# Design review: a minibinder for the DnaB helicase

Target, replicative DNA helicase DnaB from Actinomycetes (possibly a single domain): MAVADEFSRPSPTAPEYDRQPPQDVAAEQSVLGGMLLSKDAIADVVEVLHGNDFYRPAHQVIFDCILDLYGRGEPADAITVAAELNRTDQLSKMGGAVYLHTLIASTPTAANAGYYAAIVAEQAVLRRLVEAGTRVVQLGYGAAGGRGDVDDIVDRA

Starting minibinder, 65 residues: SNSPRESVENISKVFAAELEGDYASARYLRSRLSPFDRAFFDAAAEIMSEEDARRLVDYVRRLNQ

Structure prediction before any mutation:
């Protein structure tokens, strides 16, 4: 994906300060809402996504919980997931049982969970590319900074 | 140096060769990368799973349709 075009034009005024990492939180919510509504949605999503593909840490927690219940052959709905998250002291941290119902309410249809999962997966790999690029840039700065950067900014060498 | 899109396309070709099991081509393609793109590929390979690499290759192919 092309980076934002501020530097592809002559004289951009400033770096992109408020640029967010690649993400689609609405798609993440639709995936999770679909999984809470339908076992078939869980089956579709697990072919595409892993927990670390979610941008929001709370979404990863919910996803992993759904998969734990699903793998045990137990229901994975708003009630059972809330109970399991409560048992592990994670429920309040992710916004409580109310948030699980919010996920369900914001889900257009459980039948499209696989489609939204593909969007989440794409954003996750783009986010990993940003991380790789950042690492390369930081290596460049680390090497330059190690060559004798002075501690006192008023001492202009 | 390359535009960011060119850099992503260049590393995607290396991943594509690896995913096909053509490791000789992958090594050759990596050796032809600019120093920046080679570092970018190496960092991406450390961070990304094989599944991520496939997602990247697929993404780049869609961009070029």
């Amino acid at each position: 994906m092309a980076v934002a075009d501020e530097f592809s034009r002559p004289s951009p005024t400033a770096p992109e300060y408020d640029r967010q990492p690649p993400q689609d939180v609405a798609a993440e919510q639709s995936v999770l809402g679909g999984m809470l509504l339908s076992k078939d949605a869980i089956a579709d999503v697990v072919e595409v996504l892993h927990g670390n593909d979610f941008y929001r840490p709370a979404h990863q927690v919910i996803f992993d919980c759904i998969l734990d219940l699903y793998g045990r052959g137990e229901p994975a709905d708003a009630i059972t997931v809330a109970a399991e998250l409560n048992r592990t002291d994670q429920l309040s941290k992710m916004g409580g049982a109310v948030y699980l119902h919010t996920l369900i309410a914001s889900t257009p249809t459980a039948a499209n969970a696989g489609y939204y999962a593909a969007i989440v997966a794409e954003q996750a790999v783009l986010r990993r590319l940003v991380e790789a690029g950042t690492r390369v840039v930081q290596l460049g700065y680390g090497a330059a900074g190690g060559r004798g950067d002075v501690d006192d900014i008023v001492d202009r060498a | 140096s390359n535009s960011p899109r060119e850099s992503v396309e260049n590393i995607s070709k290396v991943f594509a060769a690896e995913l096909e099991g053509d490791y000789a081509s992958a090594r050759y393609l990596r050796s032809r990368l600019s120093p920046f793109d080679r570092a970018f590929f190496d960092a991406a390979a450390e961070i990304m799973s094989e599944e991520d690499a496939r997602r990247l290759v697929d993404y780049v192919r869609r961009l070029n349709q």

## The site

The site lay mainly along the target helix running through A121 to V136. Its hydrophobic face, including V125, L126, L129, A132 and V136, was bordered by the charged E122, R128, E131 and R135, with V48, H50 and D53 nearby. The binder met it chiefly with helices 3 and 4 and the loop between them.

Nothing here rests on binding measurements: every structure and every effect was predicted. Each trial made one swap in the binder and was compared with the parent sequence, the best design up to that point.

## Helix 3 opposite the target's A132 and V136

In trial 1, F36Q was predicted to make binding neither stronger nor weaker. The binder's F36 had rested on the target's V136, whereas glutamine found no lasting partner and the binder changed position. The ring therefore seemed dispensable in this background, perhaps because the new placement compensated. The parent sequence kept F36.

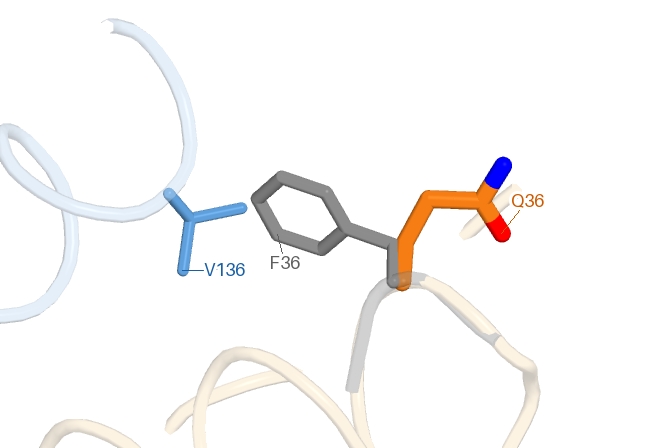
F36Q beside the target's V136, with the old side chain in gray, the new one in orange and target residues in blue. Throughout, dashed lines are the polar contacts of just the one model drawn; the text counts only contacts that most of the models share.

In trial 2, the F40I variant's affinity probably sank below the parent's. F40, in helix 3, had covered the target's L129, A132 and G133, but isoleucine reached only V136. The binder's M48 gained contact with the target's R128 and L129, while its E46 lost a salt bridge to R135 and its L56 left L129. A side chain that branches close to the backbone may have fitted this surface poorly. The swap was dropped.

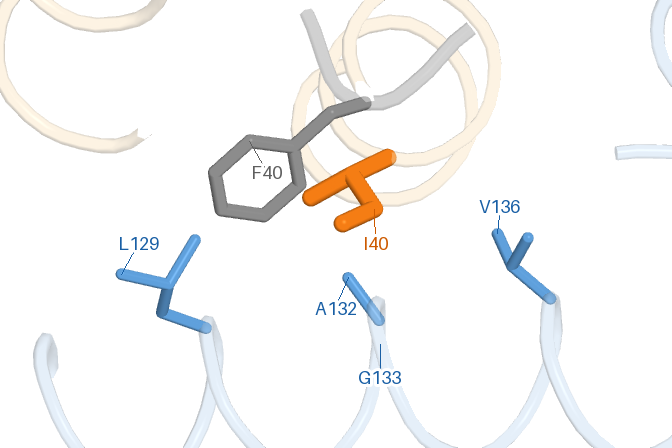
F40I with the target's L129, A132, G133 and V136.

Trial 3 introduced A44W, and the complex was expected to be far less stable. A44, also in helix 3, had only grazed the target's A132, and with tryptophan the binder could not be placed reliably. That left no new contacts to interpret, though the likeliest reading was too little room for a large ring. Alanine stayed.

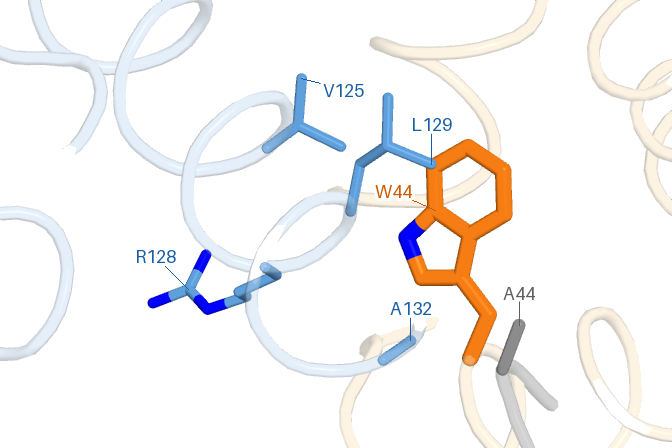
A44W with the target's V125, R128, L129 and A132.

## Helix 4 opposite the target's V125

Trial 4 tested R55W, and predicted affinity fell far below the parent's. The binder's R55 had hydrogen-bonded to the backbone of the target's V48, formed a salt bridge with D53 and lain along A121 and V125, despite the like charge of R128 nearby. Tryptophan gave no trustworthy model of the complex. Its broad, rigid ring may not have fitted where a flexible chain had threaded through. R55 was retained.

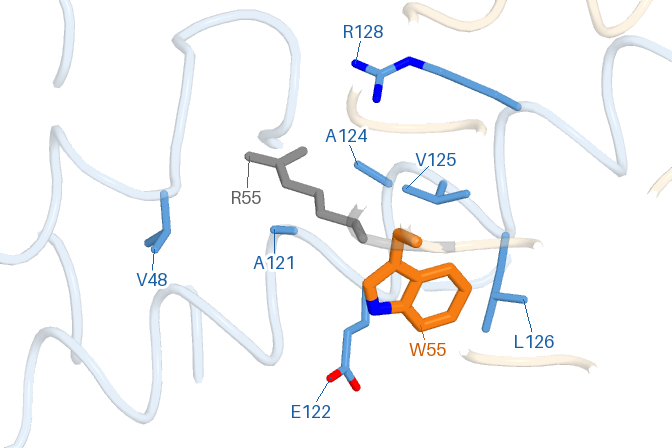
R55W with target residues including V48, A121, V125 and R128.

## The hydrophobic face from L129 to V136

In trial 5, there was reason to expect that F40L made binding stronger. Leucine kept the contact with the target's A132 and added V136, giving up L129 and G133; the binder's L56 also left L129. The contacts alone did not explain the gain. Since isoleucine, of the same size, had done worse than phenylalanine, shape probably mattered: leucine branches farther from the backbone and sits more comfortably in a helix. F40L entered the parent sequence.

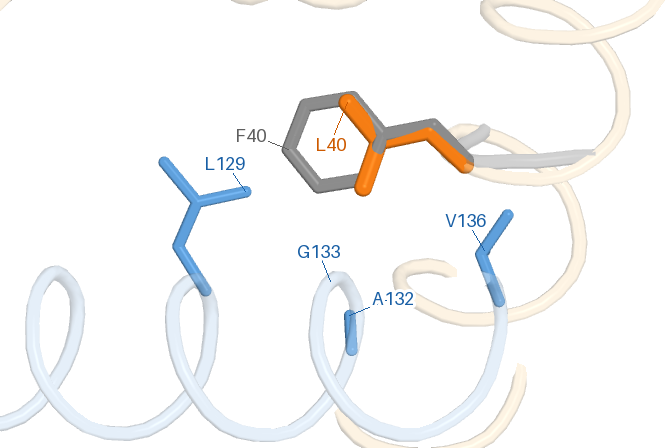
F40L with the target's L129, A132, G133 and V136, the old binder overlaid on the new pose.

In trial 6, the V8L variant's predicted affinity sank far below the parent's. Both valine and leucine at this helix 1 position touched the target's L129, so no change of partner accounted for the loss. The extra carbon may have crowded the interface or the binder's own core. V8 was kept.

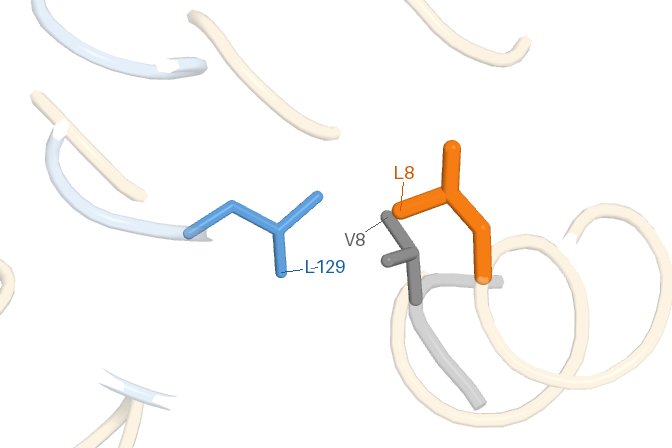
V8L beside the target's L129.

With F36L, in trial 7, the modelled complex was less stable. Leucine only brushed the target's V136, on which phenylalanine had rested. Reduced cover was a possible cause, but an incomplete one, since glutamine had lost the contact without penalty in the earlier parent. The swap was set aside.

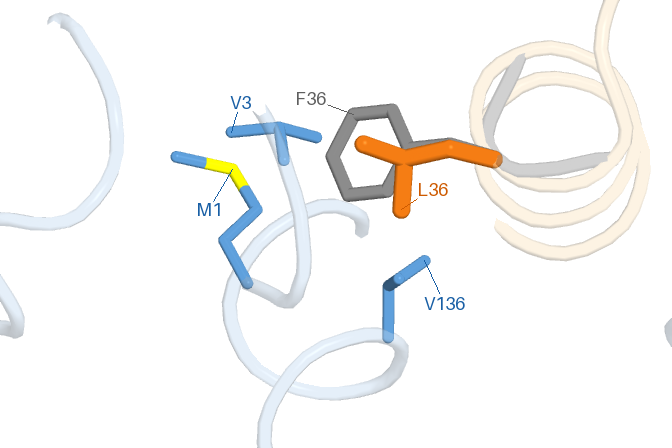
F36L with the target's M1, V3 and V136, the old binder overlaid on the new pose.

Trial 8 made A39L, and predicted affinity decreased. The binder's A39, in helix 3, already touched the target's V136, and leucine found no additional partner. A methyl group was apparently enough to bridge this gap, and more bulk may have hindered a close approach. A39 remained.

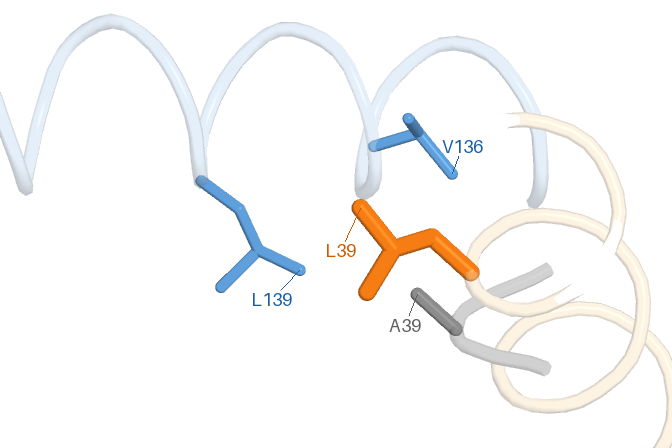
A39L with the target's V136 and L139.

## The N-terminal loop and the flanks of the site

In trial 9, S3T was expected to strengthen binding. Neither serine nor threonine, in the binder's N-terminal loop, held a contact with the target, and the only change noted was that the binder's L40 left the target's V136. The contacts did not explain the result; an indirect effect on the start of helix 1 was one possibility. S3T joined F40L in the parent sequence.

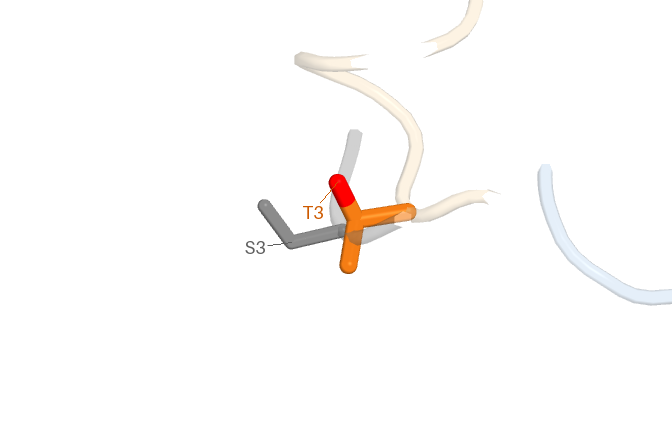
S3T, with no target residue near enough to be drawn.

In trial 10, the R55I variant's affinity probably stayed level with the parent's. Isoleucine gave up arginine's links to the target's V48, D53 and A121, kept V125 and reached E122. The binder shifted, and its I47, M48 and D52 lost packing against the target's R135, V125 and R128, respectively. Relief from the repulsion with R128 may have offset these losses. Arginine's polar bonds thus seemed replaceable, which pointed to bulk or shape as tryptophan's problem. With no gain, R55 stayed.

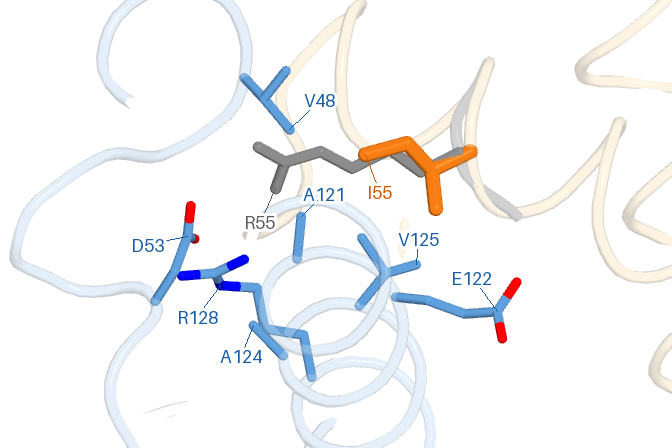
R55I with target residues including V48, D53, E122, V125 and R128.

Once the binder acquired F36I in trial 11, the complex was predicted to be less stable. Isoleucine made only glancing contact with the target's V136 and V150, in place of the ring's firmer hold on V136. The binder moved, its L40 regaining V136 and its M48 reaching R128 and L129, without making up the loss. Both branched hydrophobic replacements had now fallen short of F36, although glutamine's result argued against a strict need for a ring. F36 was kept.

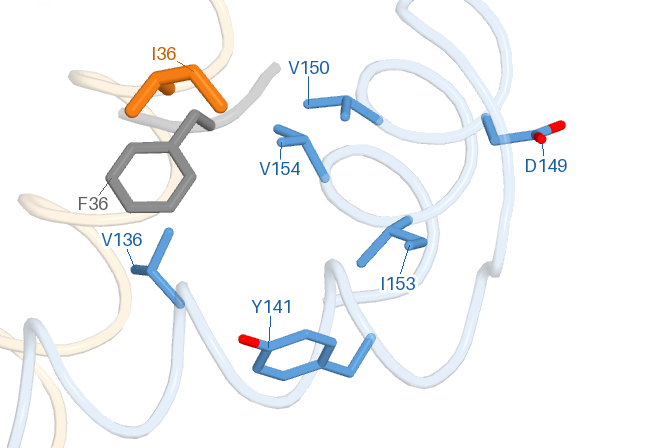
F36I with target residues including V136 and V150.

Trial 12 tried L40Y, and computed affinity dropped below the parent's. Leucine had been touching the target's A132; tyrosine spread over L129, A132, G133 and V136 and hydrogen-bonded to the L129 backbone. The binder was displaced, its L56 returning to L129 and its D52 leaving V125. Wider contact did not mean a better fit, perhaps because the ring pushed helix 3 out of place or its hydroxyl was costly to bury. L40 remained.

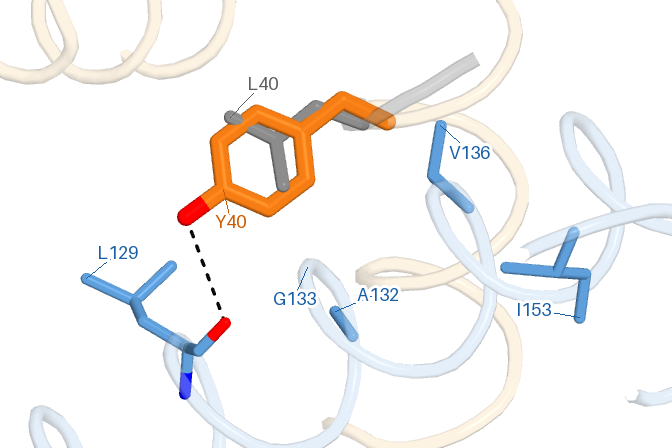
L40Y with the target's L129, A132, G133, V136 and I153.

## Around the target's R128, and the outer positions

In trial 13, there was reason to expect tighter binding from M48F. Methionine, in the loop between helices 3 and 4, had touched the target's V125. Phenylalanine kept that contact and extended to R128 and L129. A flat, rigid ring plausibly suited the surface formed by two aliphatic residues and the stem of an arginine. M48F was carried forward with S3T and F40L.

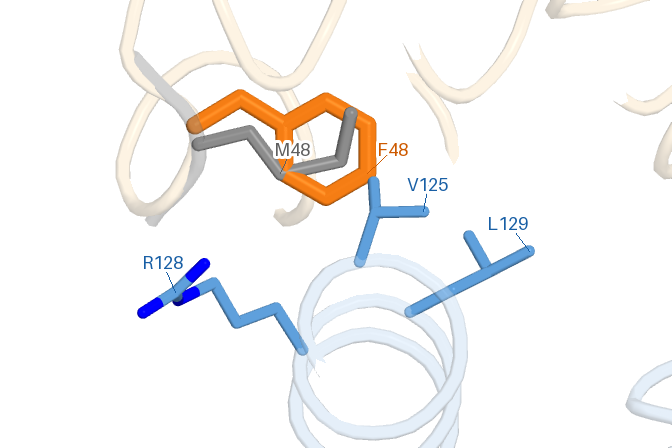
M48F with the target's V125, R128 and L129, the old binder overlaid on the new pose.

In trial 14, the D52N variant's affinity probably sank far below the parent's. The binder's D52, in helix 4, had formed a salt bridge with the target's R128 and lain against both R128 and V125, though close to the like-charged D53. Asparagine still touched R128 and hydrogen-bonded to it, but lost the salt bridge and V125. Because the side chains are nearly the same size, the charge pairing probably mattered, outweighing any repulsion from D53. D52 stayed.

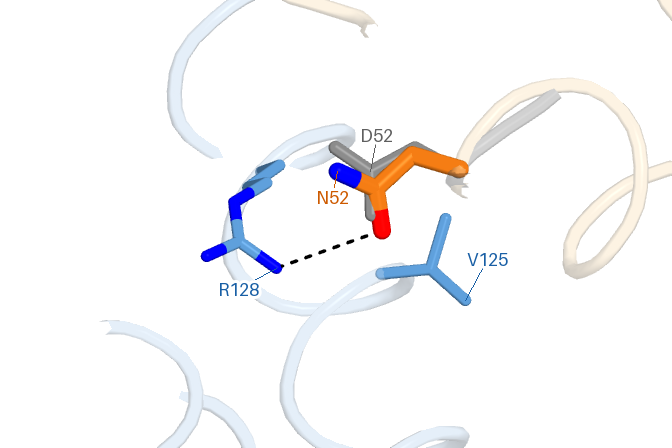
D52N with the target's V125 and R128.

With D42N, in trial 15, the complex was expected to be less stable. Neither residue at this helix 3 position had a steady partner on the target, so the contacts offered no explanation. Longer-range electrostatics or the stability of the helix may have been involved. The swap was not kept.

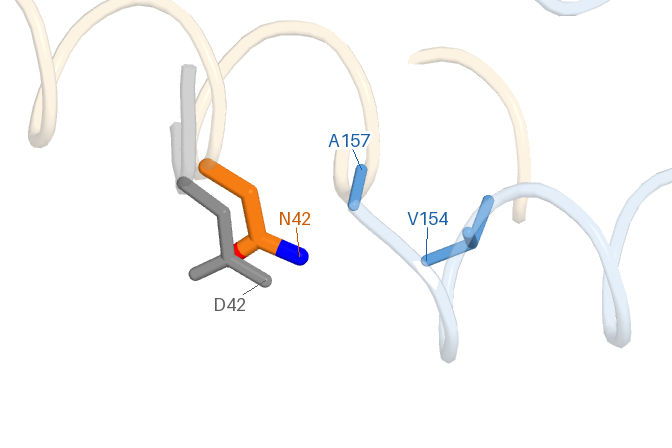
D42N with the target's V154 and A157.

Trial 16 made Y59L, and predicted affinity decreased. Tyrosine and leucine at this helix 4 position both lay against the target's E122 and L126. The partners were unchanged, but the ring may have covered them more fully. Y59 was retained.

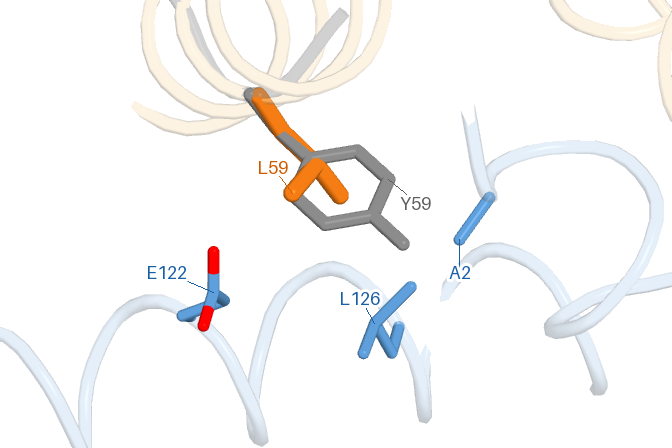
Y59L with the target's A2, E122 and L126.

## The resulting design

Best design, carrying S3T, F40L and M48F: SNTPRESVENISKVFAAELEGDYASARYLRSRLSPFDRALFDAAAEIFSEEDARRLVDYVRRLNQ

Its predicted binding was far better than that of the starting design, and its interface was modelled with confidence. In this model the binder's L40 lay against the target's L129 and A132, and its P4 touched A4 and F7. The starting salt bridge between the binder's E46 and the target's R135 was no longer seen.

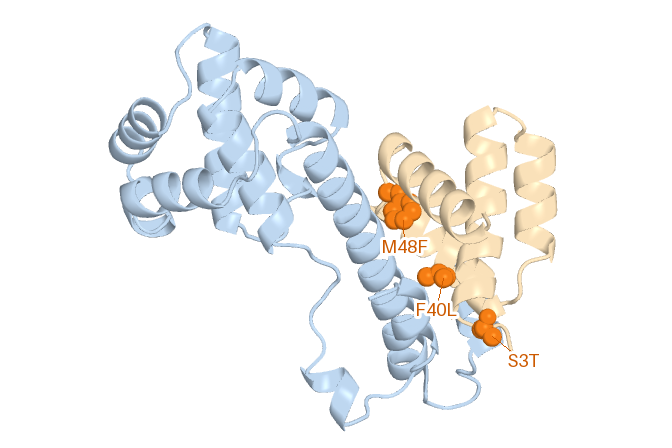
The whole final complex, with the target in pale blue, the binder in pale orange and the side chains that differ from the start as orange spheres.

## What the target wants from a binder

The predictions favored closely fitted hydrophobic cover of the target's V125 to V136. On the binder, that meant phenylalanine at 48 over V125, R128 and L129, leucine at 40 against L129 and A132, and small side chains at V8, A39 and A44. Rings did better than leucine at F36 and Y59, although glutamine was tolerated at 36 in the starting background. The binder's A43 and I47 also lined this face but were not varied.

Among polar positions, the predictions most clearly favored a negative charge at binder position 52, facing the target's R128. Position 55 accepted arginine or isoleucine. The binder's E51 and R62 paired with the target's H50 and E122 but went untested, while T3 and D42 were preferred for reasons the contacts did not reveal.

The swaps to avoid, by these predictions, were above all tryptophan at 44 or 55, leucine at 8 and neutralizing D52. Smaller penalties followed isoleucine or tyrosine at 40, leucine or isoleucine at 36, leucine at 39 or 59, and asparagine at 42.